Designing a minibinder for a bS18 alanine N-acetyltransferase

How can a small helical protein cover greasy patches that lie among charged side chains? Burying nonpolar surface is generally favorable, but a charge stripped of water needs a partner. This is the problem posed by the [ribosomal protein bS18]-alanine N-acetyltransferase of an Oscillospiraceae bacterium.

The target sequence: MSRIDEIYYAEKCCFGEPWSLAMLESEIENPLSFIETVRRDEKTVGYALGRVVADEAELLKICVLCDYRRQGIAEKMLLELLAKMREKGAAACYLEVRSRNLPAISLYKRFGFAEVGLRKNYYHDDDAVLMKKEL

The starting binder, 65 residues long: DPEKAFMFRDKLRFARGMAERLAAKARAGADPETVREKAQEIVDFFVFETTMLFFGEDNYRRYRL

Structure prediction before any mutation:
Amino acid sequence: MSRIDEIYYAEKCCFGEPWSLAMLESEIENPLSFIETVRRDEKTVGYALGRVVADEAELLKICVLCDYRRQGIAEKMLLELLAKMREKGAAACYLEVRSRNLPAISLYKRFGFAEVGLRKNYYHDDDAVLMKKEL
Amino acid sequence: DPEKAFMFRDKLRFARGMAERLAAKARAGADPETVREKAQEIVDFFVFETTMLFFGEDNYRRYRL
Repeated sequence: MSRIDEIYYAEKCCFGEPWSLAMLESEIENPLSFIETVRRDEKTVGYALGRVVADEAELLKICVLCDYRRQGIAEKMLLELLAKMREKGAAACYLEVRSRNLPAISLYKRFGFAEVGLRKNYYHDDDAVLMKKEL
Repeated sequence: DPEKAFMFRDKLRFARGMAERLAAKARAGADPETVREKAQEIVDFFVFETTMLFFGEDNYRRYRL
């Protein structure tokens, strides 16, 4: 399985409405975007995707395969993404997360993100919480 | 193409958010030259992304001038 196929597998396992392989390839190849991956047992078990435009960054996606959760993998990728965002000159990082995803919101708060907005019914069946971290 | 439409809306969403935040900084008294420079970066981002999405990198360079 190629590295992009492993990322796509993680995407399909983690999200109810996954991006297609073509959409993932397009964003990974985007020069404004960057990816962090974690490998275990010679496979990709998590990935995170970010972008920086001007002085702003966005966390686009982060996921860890179910069997590898609660081992600090998401934390490791988030730390590395934030460091890269600072290196690229971002002053702040933004993200959108389902309002019902309390574990993810808790993780983001531990990393210094604060809620700064809400988009009602943004997802098919949920609201989006907008969060911001100063970098 | 539904995938291109989705990716276009994603880029538009981010560009609009940046513009809204920039407008708020301008109303709060941010330096006009800094505001102008960031506004240009937002426009350049949107032009770059839409050109790449629909026309590819070579066409982006041809049209950007």

All structures and binding effects here are model predictions, and experiments might show otherwise. Each mutant is made from the incumbent, the best design so far, and compared with it. Residues belong to the binder unless marked as the target's.

Mutant 1 carries K38->L, F45->E and F48->W, all in helix 2. K38 forms salt bridges with target D55 and E56, F45 rests on target L32 and V53, and F48 covers target P31 and L32. Does binding get better or worse?

Result: Much worse, the model predicts. No reliable pose emerges. Leucine cannot replace the salt bridges of K38, which may contribute.

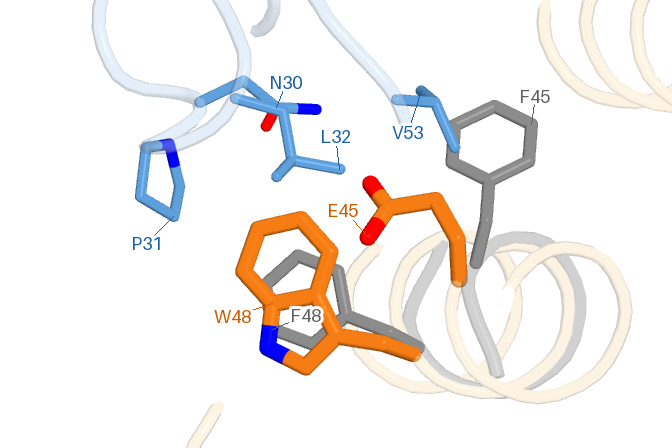
F45->E and F48->W overlaid on the earlier pose, with old side chains gray, new ones orange, and target N30, P31, L32 and V53 blue. These views use one predicted model apiece and draw its polar contacts as dashes; the text goes by what most predictions agree on, which may be fewer bonds.

Mutant 2 carries P2->E, K11->I and T51->S. Only K11 has steady contacts, pairing with target E27 near the like charge of target R51. Is binding unchanged?

Result: No, predicted binding goes down. The placement is uncertain, but losing the salt bridge may outweigh any relief from repulsion.

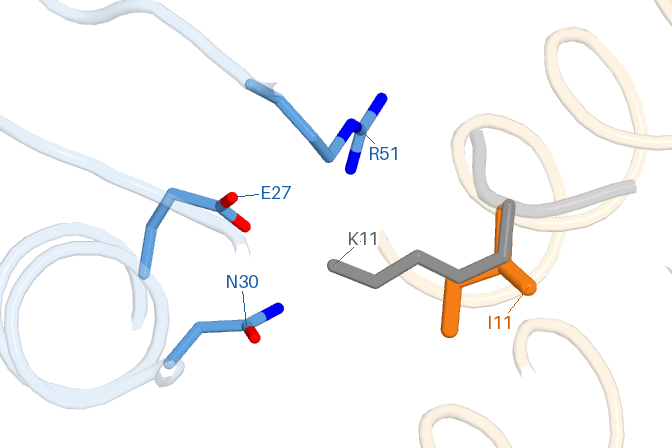
K11->I beside target E27, N30 and R51.

Mutant 3 carries M7->A, R13->K and F45->M. M7 touches target M23, R13 pairs with target E58 and E96, and F45 meets target L32 and V53. Is binding increased, decreased or unchanged?

Result: About unchanged, as modelled. The binder sits differently, with M45 on target V53 and no steady partners for A7 or K13. The contacts do not explain why these losses cost so little.

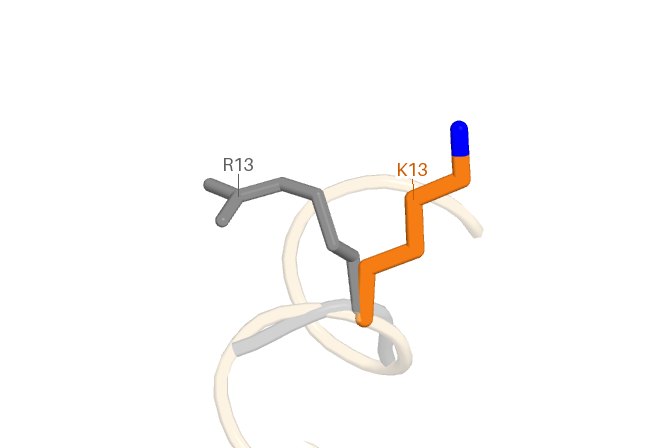
R13->K, with the old binder overlaid on the new pose and no target residue close enough to draw.

Mutant 4 carries F6->M, M7->Y and E49->T. F6 lies against target W19 and M23, M7 shares that methionine, and E49 hydrogen-bonds to target N30. Does it bind more tightly than the incumbent?

Result: No, predicted binding is weaker. The pose is unresolved; the reshaped side chains may fit the nonpolar patch less well.

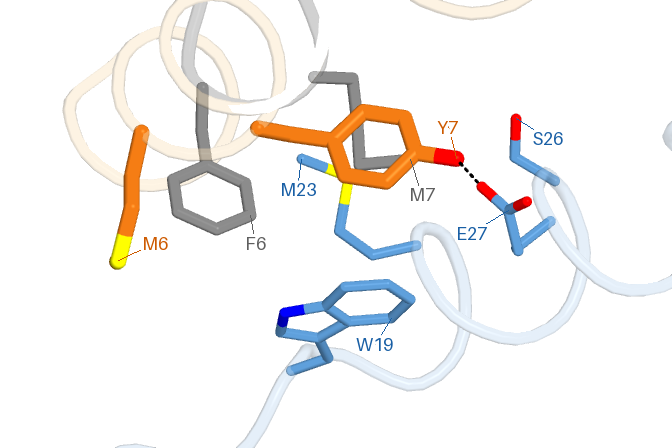
M7->Y and F6->M near target W19, M23, S26 and E27.

Mutant 5 carries M7->S, R21->M and K25->F in helix 1. M7 touches target M23, R21 meets target E56 and Y94, and K25 pairs with target D55. How does the interaction change?

Result: It is predicted to be greatly diminished. No dependable placement appears. Removing positive charges that face target acids is a plausible cause.

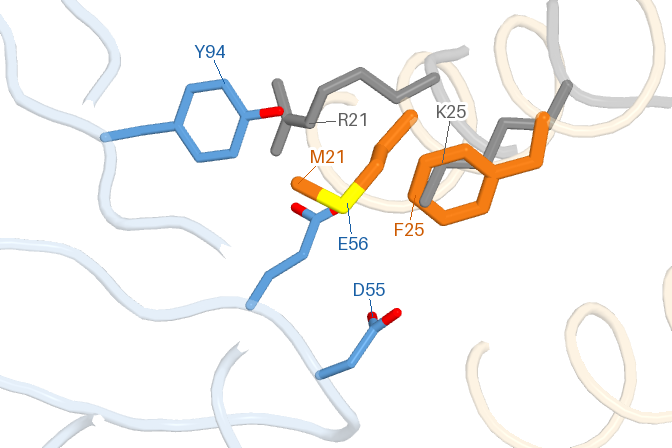
R21->M and K25->F overlaid on the earlier pose, near target D55, E56 and Y94.

Mutant 6 carries E3->D, M18->P and N59->A. E3 contacts target S20 and M23, M18 rests on target V53 and E56, and N59 has no steady partner. Does binding match, exceed or fall short of the incumbent's?

Result: It falls far short in the prediction. The pose is uncertain. Proline lacks a backbone NH and probably disrupts helix 1.

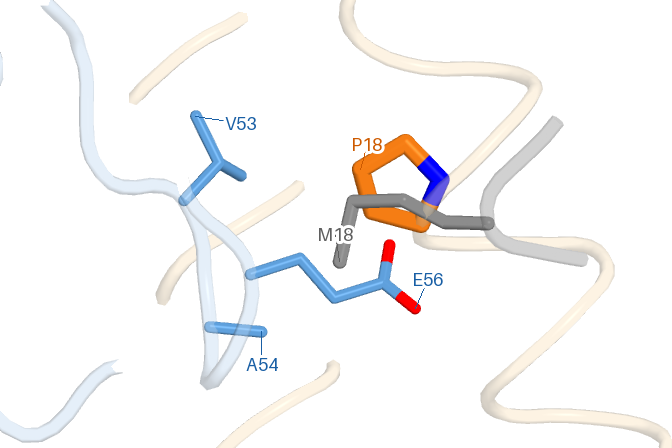
M18->P beside target V53, A54 and E56.

Mutant 7 carries R13->N, M18->W and F45->M. R13 bridges to target E58 and E96, while M18 and F45 both touch target V53. Is binding better or worse?

Result: Far worse, by prediction. The model settles on no pose. Asparagine lacks the charge and tryptophan may crowd the target strand, but neither effect is isolated.

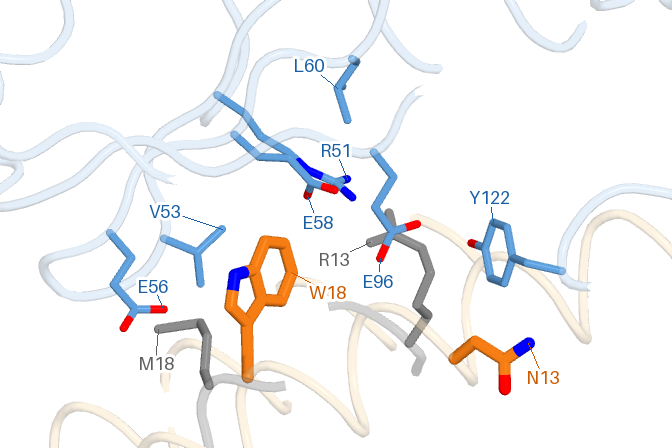
M18->W and R13->N with target V53, E56, E58 and E96.

Mutant 8 carries E3->Q, F6->H and K11->P. E3 hydrogen-bonds to target S20, F6 covers target W19 and M23, and K11 pairs with target E27. Does binding stay the same?

Result: No, computed binding drops. The arrangement is unclear, though a helical proline and a more polar ring at position 6 are reasonable suspects.

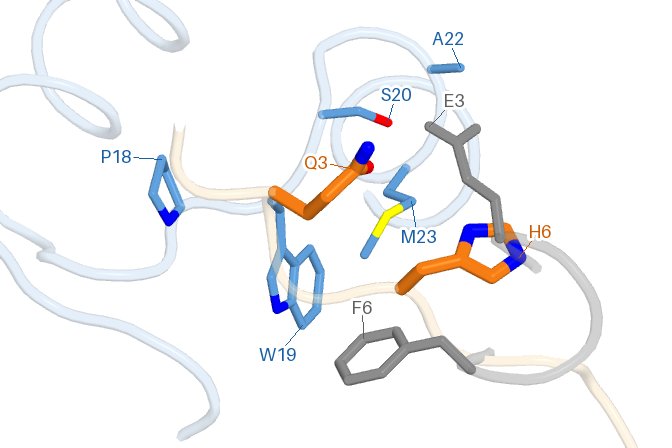
F6->H and E3->Q overlaid on the earlier pose, near target W19, S20 and M23.

Mutant 9 carries D10->E, K11->E and F14->L. D10 pairs with target R51, K11 with target E27, and F14 lies across target R51, V53 and E58. Does binding increase, decrease or hold?

Result: It is predicted to decrease. No trustworthy pose results. E11 may repel target E27, and leucine may cover less surface than the ring.

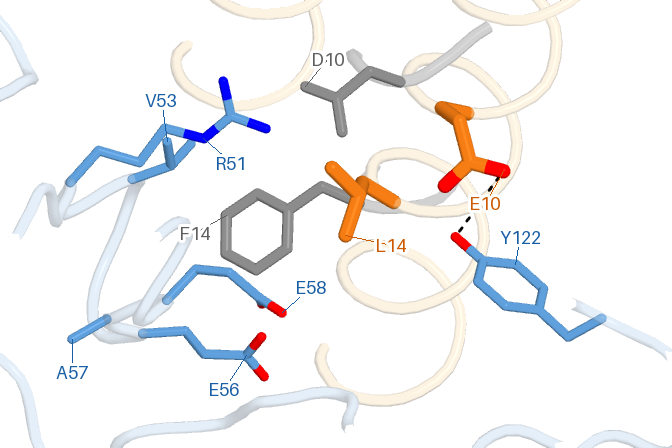
F14->L and D10->E near target R51, V53 and E58.

Mutant 10 carries F6->H, R13->K and E49->D. F6 touches target W19 and M23, R13 reaches target E58 and E96, and E49 bonds to target N30. Is binding tighter?

Result: No, modelled binding is weaker. The placement is doubtful. The charges at 13 and 49 survive, so shorter reach or lost packing at 6 may be responsible.

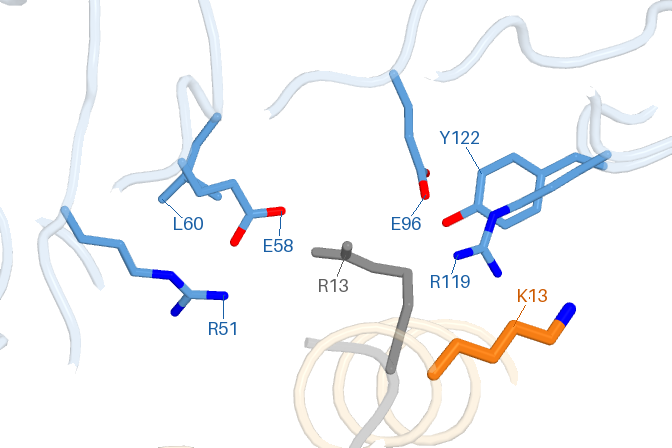
R13->K among target R51, E58, E96 and Y122.

Mutant 11 carries E3->S, K38->E and F48->D. E3 bonds to target S20, K38 pairs with target D55 and E56, and F48 covers target P31 and L32. What happens to the interaction?

Result: It is diminished in the model. No clear pose forms. The new acids would face like charges at 38 and nonpolar surface at 48, both probably unfavorable.

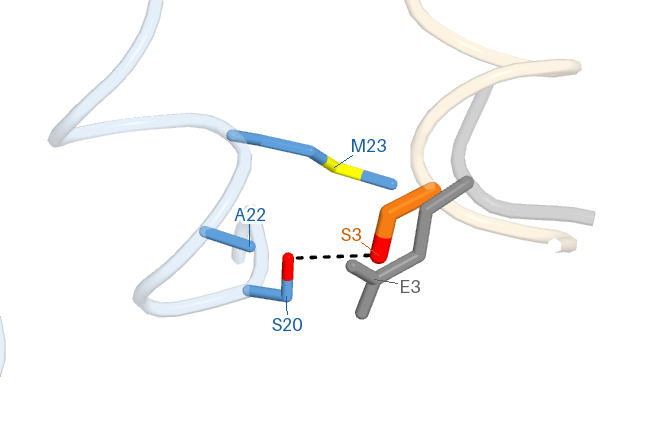
E3->S beside target S20, A22 and M23.

Mutant 12 carries F6->Y, R21->W and F45->K. F6 meets target W19 and M23, R21 target E56 and Y94, and F45 target L32 and V53. Does it retain the incumbent's binding?

Result: Predicted binding falls far short. The binder cannot be placed reliably. Losing the salt bridge from R21 to target E56 may contribute.

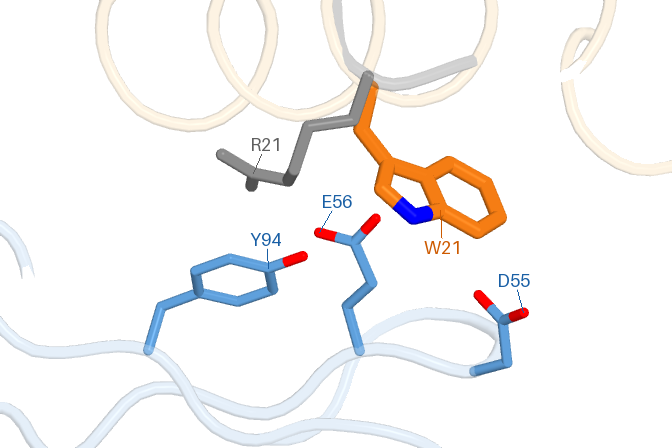
R21->W overlaid on the earlier pose, near target D55, E56 and Y94.

Mutant 13 carries R27->E, E37->S and F45->E. R27 and E37 have no steady target contacts, while F45 rests on target L32 and V53. Does binding get worse or better?

Result: Far better, the model predicts, and this becomes the incumbent. E45 still touches target V53. E49 gains packing against target L32 and a salt bridge to target R51, and M7 reaches target E27. Packing is lost between F14 and target R51, and between R21 and target E56. Removing the ring may make room for E49, though the other edits could matter too. F45->E also appears in mutant 1, so its companions evidently count.

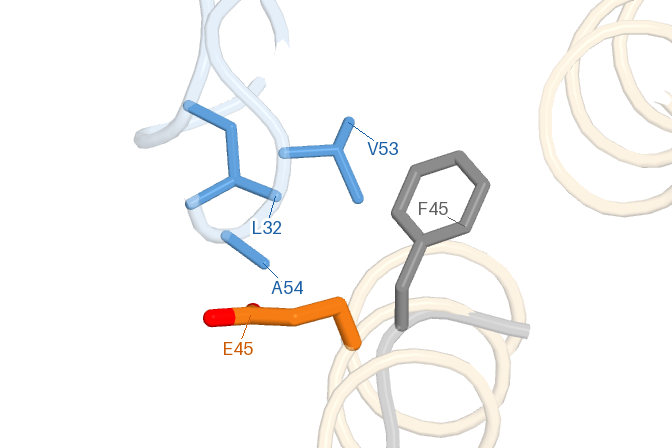
F45->E beside target L32, V53 and A54.

Mutant 14 carries R21->E, F48->L and E49->D. R21 bonds to target E56 and Y94, F48 covers target P31 and L32, and E49 engages target N30, L32 and R51. Is binding left unchanged?

Result: No, predicted binding falls sharply. The pose is undetermined. E21 probably repels target E56, and the smaller residues may miss their partners.

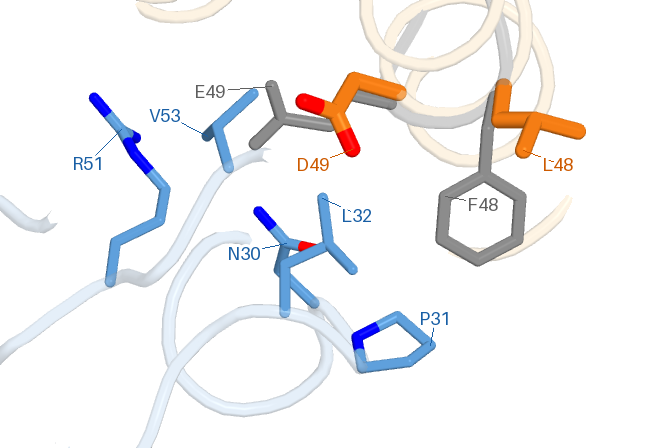
E49->D and F48->L overlaid on the earlier pose, near target N30, P31, L32 and R51.

Mutant 15 carries R13->V, E45->D and E49->I. R13 pairs with target E58 and E96, E45 touches target V53, and E49 bonds to target N30 and R51. Is binding increased, decreased or unchanged?

Result: Greatly decreased, as computed. No convincing placement remains, perhaps because valine and isoleucine cannot form the lost salt bridges.

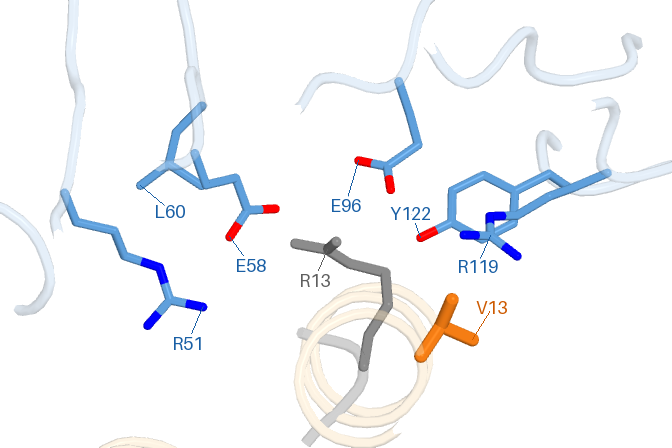
R13->V among target R51, E58, E96 and Y122.

Mutant 16 carries E3->H, M7->I and K38->H. E3 contacts target S20 and M23, M7 touches target W19, M23 and E27, and K38 pairs with target D55 and E56. Does it bind more tightly?

Result: No, predicted binding is far weaker. The binder shifts: H3 grazes target E17, I7 has no steady partner, and H38 touches target A54 and D55 without salt bridges. F6 leaves its patch and D10 loses target R51. New contacts from R21, K25 and E41 apparently cannot make up for the loosened start of helix 1.

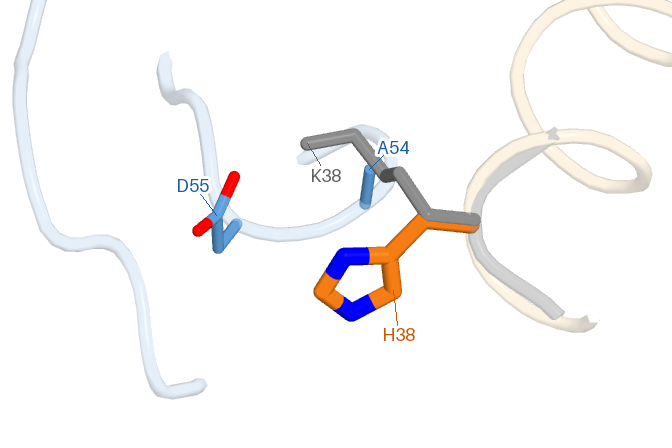
K38->H near target A54 and D55, with the old binder overlaid on the new pose.

Mutant 17 carries E3->D, E41->R and F48->W. E3 contacts target S20 and M23, E41 touches target A54, and F48 covers target P31 and L32. How is the interaction altered?

Result: It is predicted to be enhanced, and this becomes the incumbent. D3 and W48 keep the same partners. R41 and E45 now hydrogen-bond to the backbone of target A54, while E45 leaves target V53 and E49 loses its bridge to target R51. The backbone bonds and broader ring may both help, but no edit earns sole credit.

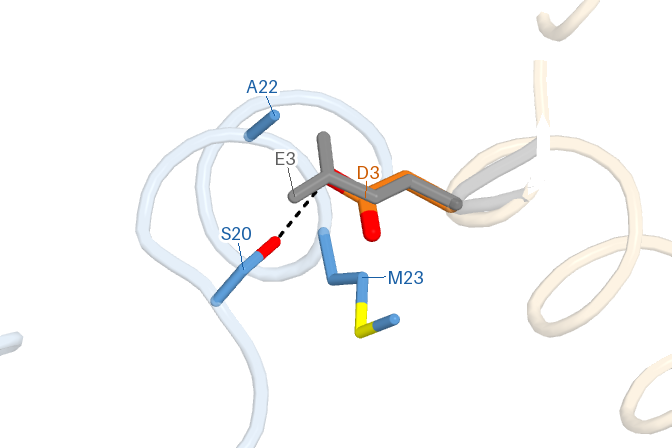
E3->D beside target S20, A22 and M23.

Mutant 18 carries D3->L, K11->Y and R21->I. D3 bonds to target S20, K11 to target E27, and R21 to target E56 and Y94. Does binding match, exceed or fall short of the incumbent's?

Result: It falls far short, as modelled. In a shifted pose, L3 touches target A22 and M23, I21 touches target E56 and Y94, and Y11 and M7 lose their partners. E20 pairs with target R119, but R16 nears that same arginine and D10 nears target E27. Packing alone seems a poor substitute for the polar bonds.

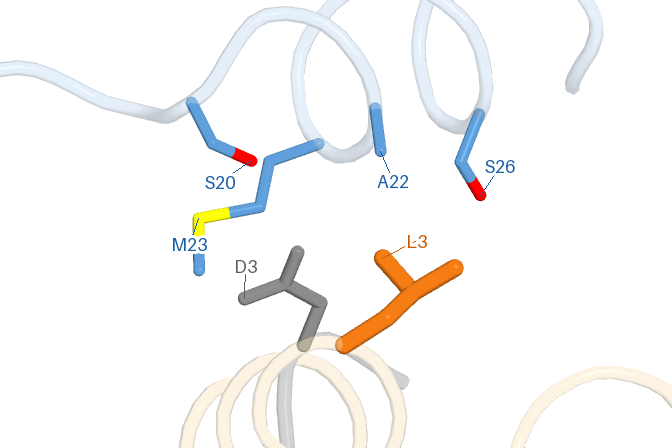
D3->L near target S20, A22, M23 and S26.

The best design is mutant 17, predicted to bind far better than the start, with a confidently modelled interface. It carries E3->D, R27->E, E37->S, E41->R, F45->E and F48->W.

Its sequence: DPDKAFMFRDKLRFARGMAERLAAKAEAGADPETVRSKAQRIVDEFVWETTMLFFGEDNYRRYRL

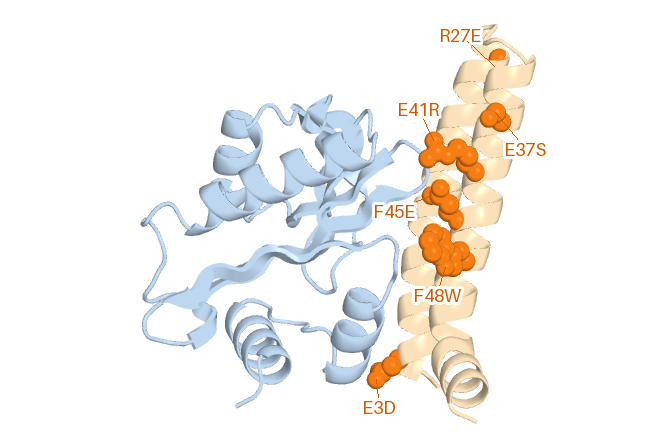
The final complex, target pale blue and binder pale orange, with side chains that differ from the start as orange spheres.

The predictions favor nonpolar packing flanked by matched charges. On helix 1, F6 and M7 cover target W19 and M23, and F14 and M18 cover target V53. Acids suit positions 3 and 10, facing target S20 and R51. Positive side chains suit 11, facing target E27, 13, facing target E58 and E96, and 21, facing target E56.

On helix 2, they favor lysine at 38 for target D55 and E56, long polar residues at 41 and 45 for the backbone of target A54, an aromatic at 48 for target P31 and L32, and glutamate at 49 for target N30. They disfavor prolines within helix 1, acids facing target acids, and nonpolar replacements for salt bridges. Because every mutant combines edits, each preference remains an inference.